Side-chain swaps in a minibinder against a Pseudomonas recombinase family protein

A phenylalanine on one of the target's helices offers its ring to several binder side chains at once. It belongs to a largely nonpolar, mostly helical site on a Pseudomonas recombinase family protein, represented here by what may be a single domain. All structures and outcomes are model predictions, and experiments might show different effects on binding.

Target: MRTLAYVSTNSLSTEIQRCEIAQLHNVEHWFADEALSESVSVLEQPGFMDALKFARRGDTLIVHSIQSLGKCSLELFDALKALRAKGANVISVQEGFDLSSPQAKAFLKTAGGLAQLKRIISGGQNSTAKRANH

Starting binder, 80 residues: MEEEEERLFERFFGPSSRHFRIILRLLEQALLSREFRQEYRRNPARIKRLFRQIERNYPGHERVIKRFLRKFERRLRLPA

Computed backbone of the complex, before any changes:
């Protein structure tokens, strides 16, 4: 089981994020991005994509805050889904989020619903299949 | 359940509270967006359906979820 970490510039410098993660976890491999544009999804960031490619079943990805993976529900859910598809766990230092916890199932369902609504609102009229007749 | 009782309960059962607090943060960010506010004005049922889904996924937090929705609805009535 390997411990990976991902840091990205936001309101805290990556140096502070690295220090705070390293105080709590023995990280084997570090991945980082510089925030070149605030509108770019983490799935388009080279450092995160390297982490995703490197990740395998049983790995844990540590982030300082869950916001490093996405600021809105859509970006966050997509990043978590990609990591889960690799069989990787995710832990955030600041929030105490833990994708392997029993509570993660409810979280993913809820964040997924919010992400889907965001997608519908942003995509407009092409979301009819998501509204399923109730 | 009284507000102080809820705070004590949350302190003793904290793991679900941590994930739920992230959900509330995501909701707050979404509801601050112009697109979500316009969708609520245009189609409130869609937004209310989301809140009912959240209540189903977090049954111990119904009161907080309802309070959050009422707070959001009051904010929609204020001038921009």
């Amino acid at each position: 089981m390997r411990t990976l970490a991902y840091v990205s510039t936001n309101s805290l410098s990556t140096e502070i994020q690295r220090c705070e993660i390293a105080q709590l976890h023995n990280v084997e491999h570090w991945f980082a991005d510089e925030a070149l544009s605030e509108s770019v999804s983490v799935l388009e960031q080279p450092g995160f994509m390297d982490a995703l490619k490197f990740a395998r079943r049983g790995d844990t990805l540590i982030v300082h805050s869950i916001q490093s993976l996405g600021k809105c529900s859509l970006e966050l859910f997509d990043a978590l889904k990609a990591l889960r598809a690799k069989g990787a766990n995710v832990i955030s230092v600041q929030e105490g989020f833990d994708l392997s916890s029993p509570q993660a199932k409810a979280f993913l369902k809820t964040a997924g619903g919010l992400a889907q609504l965001k997608r519908i609102i942003s995509g407009g009229q092409n979301s009819t299949a998501k509204r399923a007749n109730h | 359940m009284e507000e102080e009782e809820e705070r004590l309960f949350e302190r003793f059962f904290g793991p679900s509270s941590r994930h739920f607090r992230i959900i509330l943060r995501l909701l707050e960010q979404a509801l601050l967006s112009r697109e979500f506010r316009q969708e609520y004005r245009r189609n409130p049922a869609r937004i209310k359906r989301l809140f009912r889904q959240i209540e189903r996924n977090y049954p111990g937090h119904e009161r907080v979820i309802k309070r959050f929705l009422r707070k959001f609805e009051r904010r929609l009535r204020l001038p921009a």

That ring is the target's Phe107. The binder's second helix lies against it, while the third and fourth helices meet the target's stretch from Thr110 to Ile121. Every swap is in the binder, and each mutant is compared with the template, the best design so far.

1. E39M with L50S brings a large predicted loss. In the template, binder Glu39 on the third helix rests against target Ile121, and Leu50 on the fourth covers target Leu114 and Leu117. The mutant cannot be placed with confidence. Small, polar serine is plausibly a poor partner for two leucines, though methionine may share the blame.

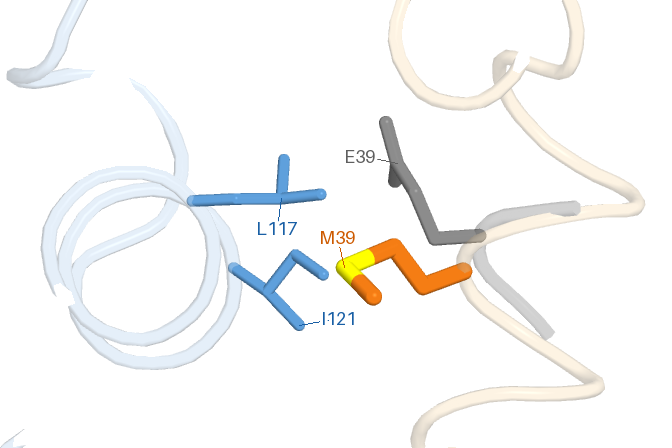
E39M on the template's pose near target Leu117 and Ile121, with the old side chain gray, the new one orange and target residues blue. Here and below, any dashes link polar atoms that lie close in one sampled model; a bond that most other predictions lack is treated as absent in the text.

2. R25Q with E35R is far inferior by the score. Binder Arg25 forms a salt bridge with target Glu95, and Glu35 leans on target Ile121. Glutamine gives up the bridging charge, while arginine may bring a positive charge near target Lys118. Either could matter, but no reliable pose is available to decide.

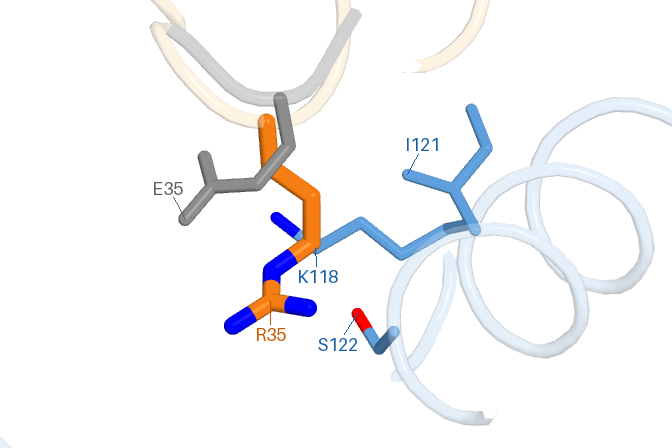
E35R on the template's pose, with target Lys118, Ile121 and Ser122.

3. H19W with Q53L is predicted to diminish binding sharply. Tryptophan keeps binder His19's contacts with target Phe97, Gln103, Ala104 and Phe107, but drops its hydrogen bond to the Asp98 backbone. Leu53 reaches target Thr110, whereas Gln53 only grazed the surface. Despite new contacts elsewhere, binder Ile23 leaves Phe107 and the Arg25 salt bridge breaks, suggesting that the larger ring unsettles the second helix.

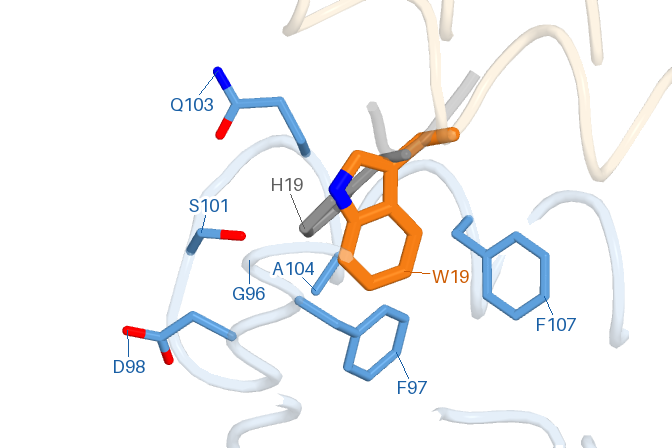
H19W among target Phe97, Asp98, Gln103, Ala104 and Phe107.

4. E39W with Q53Y gives a large predicted loss. Bulky rings replace binder Glu39, beside target Ile121, and Gln53, which skims target Lys109 and Gly113. Crowding is possible, but the mutant's placement is too uncertain to show it.

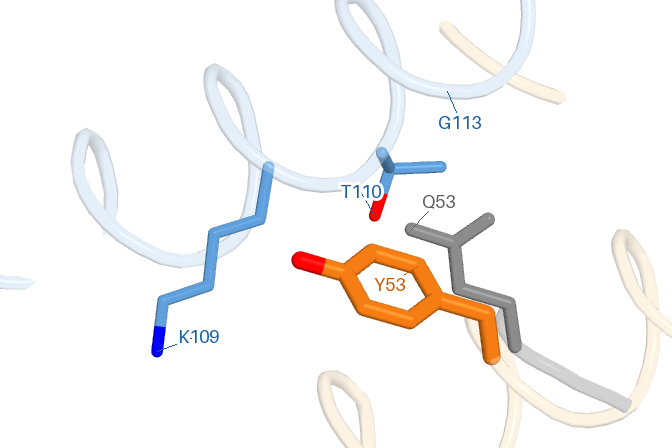
Q53Y on the template's pose, with target Lys109, Thr110 and Gly113.

5. R18K with A30Y is much inferior by the score. Binder Arg18 brushes target Glu95 and Gly96, and Ala30 just reaches target Leu114. No dependable complex emerges. Since lysine preserves the charge, the likelier problem is fitting tyrosine where a methyl group sat.

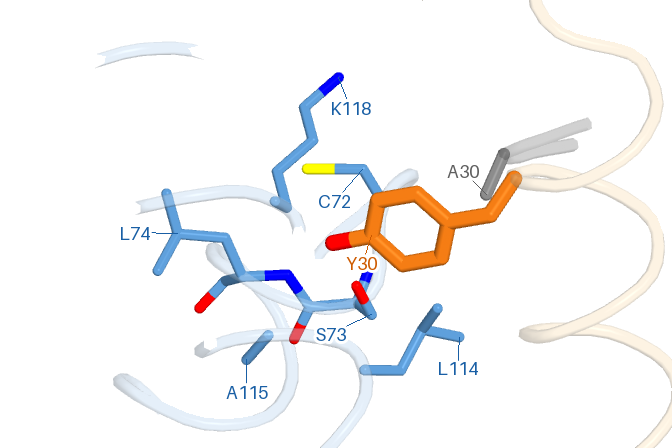
A30Y on the template's pose, near target Cys72, Ser73, Leu114 and Lys118.

6. I54V with Y58H is predicted to diminish binding greatly. Valine still touches target Thr110, as isoleucine did. In the binder loop after the fourth helix, His58 keeps contact with target Ala106 but trades tyrosine's hydrogen bond to the Phe107 backbone for one to Thr110. Binder His19 also loses target Ala104 and Phe107, and Ile23 loses Ala111, so the smaller pair may loosen neighboring packing.

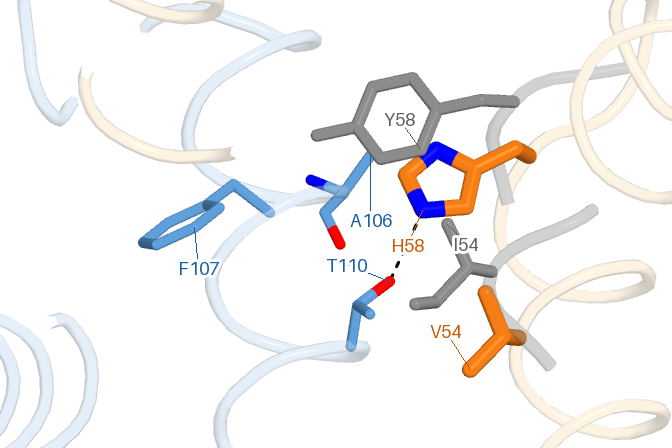
Y58H and I54V beside target Ala106, Phe107 and Thr110.

7. R46H with R49K produces a steep predicted loss. Binder Arg46 lies against target Leu117, while Arg49 has no lasting partner. Histidine may lack the reach of arginine's long, partly nonpolar chain, although the model offers no trustworthy arrangement to confirm this.

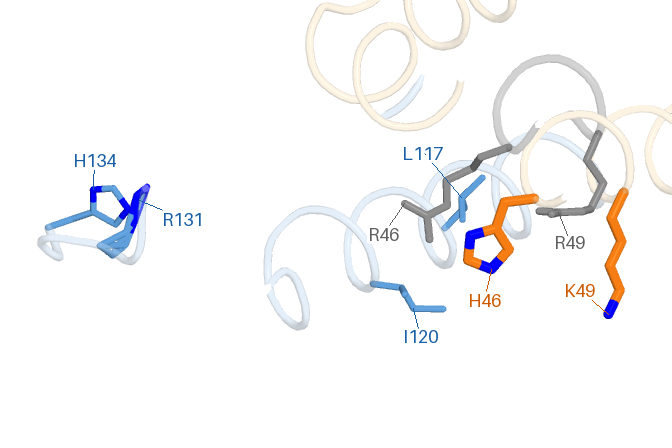
R46H and R49K, with target Leu117, Ile120, Arg131 and His134.

8. I23N with N57L is far inferior by the score. Binder Ile23 nestles among target Phe107, Thr110 and Ala111, and Asn57 hydrogen-bonds to Thr110. The swaps put an amide in a greasy spot and hydrocarbon at a polar contact. Both look like mismatches, and the mutant finds no settled position.

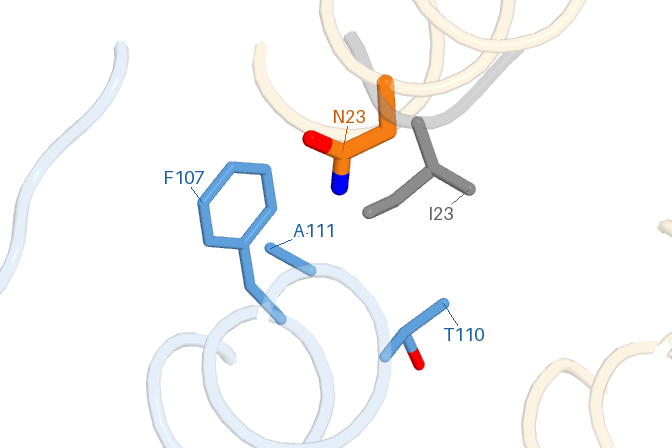
I23N on the template's pose, with target Phe107, Thr110 and Ala111.

9. For L50A with Y58F, the predicted loss is large. Alanine shortens the binder side chain covering target Leu114 and Leu117, and phenylalanine lacks the hydroxyl that presumably bonds Tyr58 to the target's Phe107 backbone. With the pose unresolved, their costs cannot be separated.

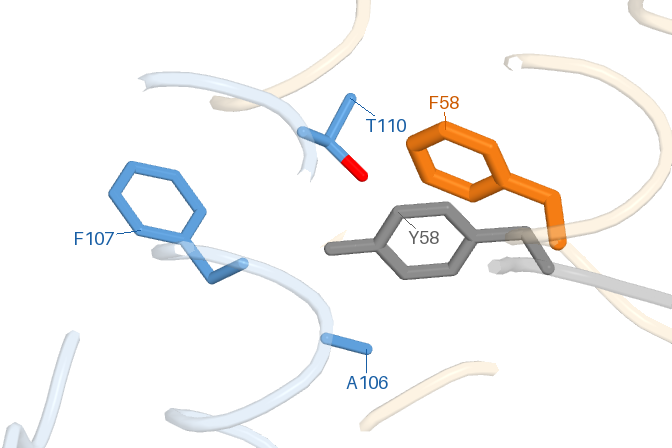
Y58F on the template's pose, with target Ala106, Phe107 and Thr110.

10. E28K with Y58W is predicted to boost binding. Binder position 28 makes no steady target contact with either charge. Trp58 spreads across target Gln103, Ala106 and Phe107, hydrogen-bonding to Thr110 in place of the Phe107 backbone. Binder His19 gains a hydrogen bond to target Ser101, Leu50 reaches Gly113 and Asn57 reaches Lys109, while contacts with target Ala104 and Ala111 lapse. The broader ring may help, but its effect is not isolated. Both swaps enter the template.

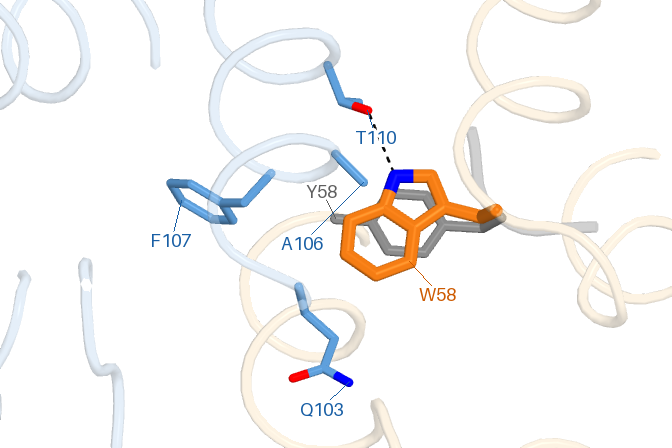
Y58W beside target Gln103, Ala106, Phe107 and Thr110.

11. L26V with N57S is markedly inferior by the score. Binder Leu26 reaches the target patch around Cys72 and Ser73, while Asn57 touches target Lys109 and bonds to Thr110. Both replacements are shorter and may fall short of these partners; the model cannot dock the mutant convincingly.

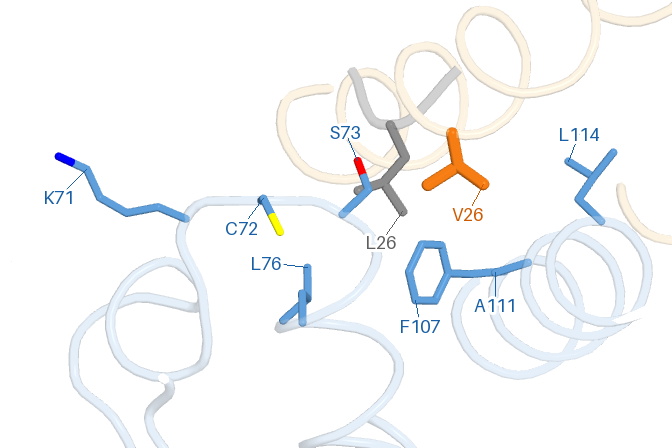
L26V on the template's pose, near target Cys72, Ser73 and Leu76.

12. P15Y with I22L incurs a large predicted loss. Binder loop position 15 stays clear of the target, and Leu22 retains isoleucine's partners, target Ile66, Glu95, Phe97 and Phe107. Only binder Leu26's contact with target Cys72 disappears, which hardly explains the drop. Altered branching or a floppier loop without proline might contribute.

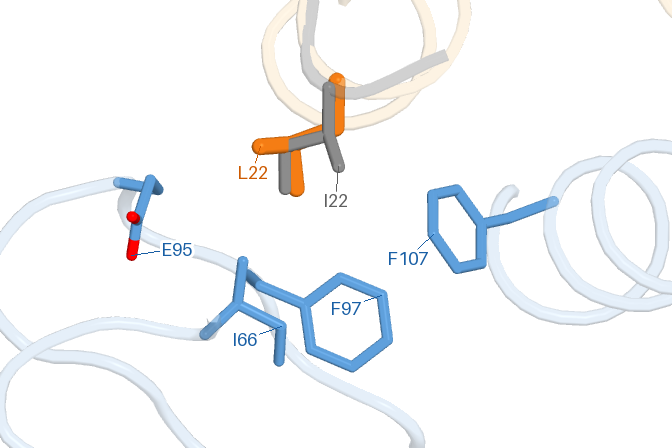
I22L among target Ile66, Glu95, Phe97 and Phe107.

13. F9L with S16E leaves predicted binding about the same. Binder position 9, on the first helix, has no regular target contact before or after. Glu16 only grazes target Gln103, against which serine rested, so that loop contact appears to matter little. The template is kept.

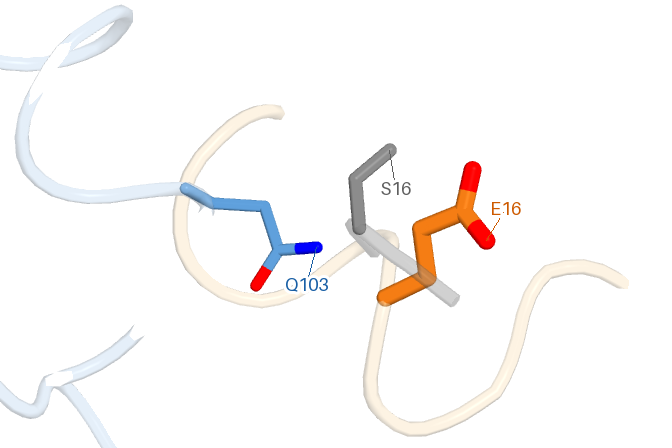
S16E beside target Gln103.

14. I54A with F68V is superior by the score. Alanine retains only a trace of isoleucine's contact with target Thr110, and position 68, on the binder's fifth helix, stays off the interface. Meanwhile binder His19 packs against target Asp98, Ile23 against Ala111 and Phe36 against Leu114. Removing bulk may let the helices settle, though valine at 54 brought no gain alongside His58, and neither swap is tested alone. Both are carried forward.

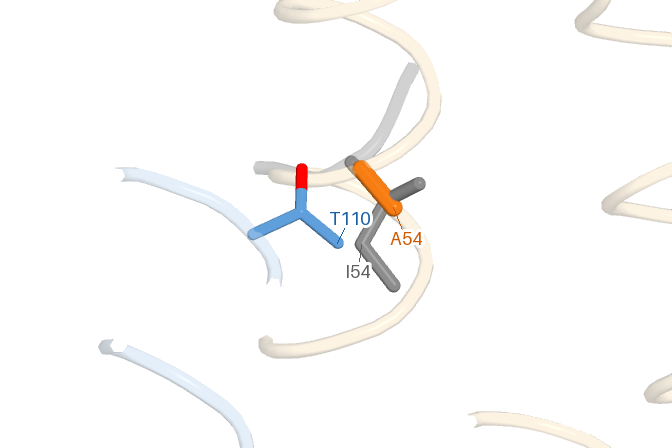
I54A beside target Thr110.

15. E35K with L50E is predicted to diminish binding severely. Binder residue 35 moves from target Ile121 to Gln125, and Glu50 abandons leucine's contacts with target Gly113, Leu114 and Leu117. The binder shifts, and its Phe36 loses Leu114. A carboxylate is costly to bury, and this result, like those with serine and alanine, suggests that the patch prefers a sizeable hydrophobe.

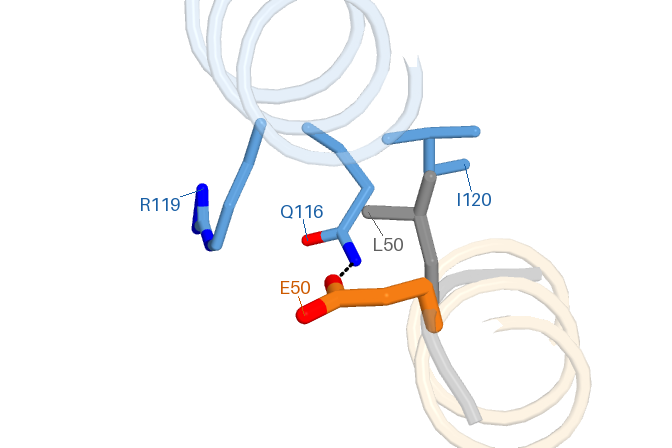
L50E with the old binder laid onto the new pose, near target Gln116, Arg119 and Ile120.

16. F12V with W58Y is roughly level by the score. Binder position 12 has no steady target partner in either form. Tyr58 resumes its packing on target Ala106 and Thr110 and its bond to the Phe107 backbone, while binder His19 regains target Ala104 and loses its Ser101 bond. Either ring seems workable here, which cautions against crediting tryptophan alone for mutant 10. The template stands.

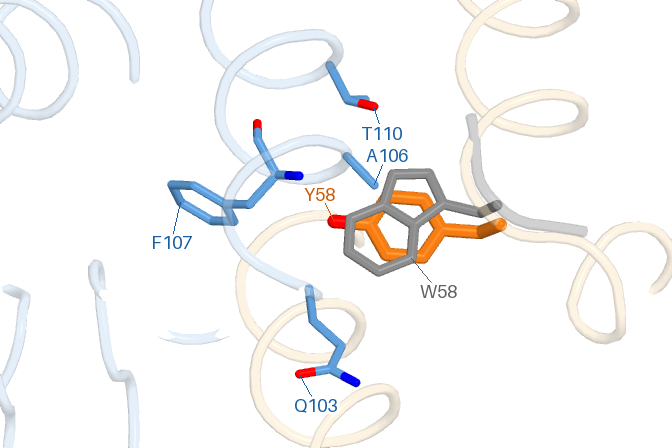
W58Y beside target Gln103, Ala106, Phe107 and Thr110.

The best design is mutant 14, carrying E28K, I54A, Y58W and F68V. It is superior to the start by the score, and its interface is modelled with confidence.

Final binder: MEEEEERLFERFFGPSSRHFRIILRLLKQALLSREFRQEYRRNPARIKRLFRQAERNWPGHERVIKRVLRKFERRLRLPA

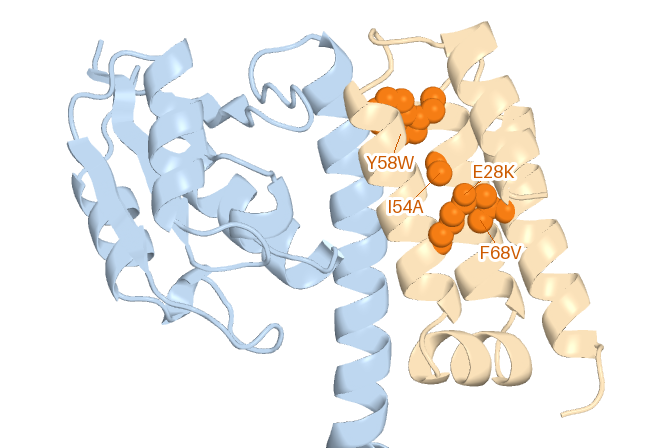
The final complex, with the target pale blue, the binder pale orange and side chains that differ from the start as orange spheres.

Because the swaps come in pairs, preferences at single positions remain inferences. Around target Phe97 and Phe107, the predictions favor binder His19, which both packs and hydrogen-bonds, together with branched, nonpolar Ile22 and Ile23. Binder Leu26 extends this surface to target Cys72 and Ser73. Near target Thr110, they favor asparagine at binder position 57 and a large, hydrogen-bonding ring at 58, either tryptophan or tyrosine, while alanine suffices at 54. Along target Leu114, Leu117 and Ile121, they favor keeping binder Leu50 and the untested Phe36, flanked by the long chains of Glu35, Glu39 and Arg46.

The predictions weigh against small or charged residues at binder position 50, polar ones at 23, shortening at 26, 46 or 57, and added bulk at 19, 30, 39 or 53.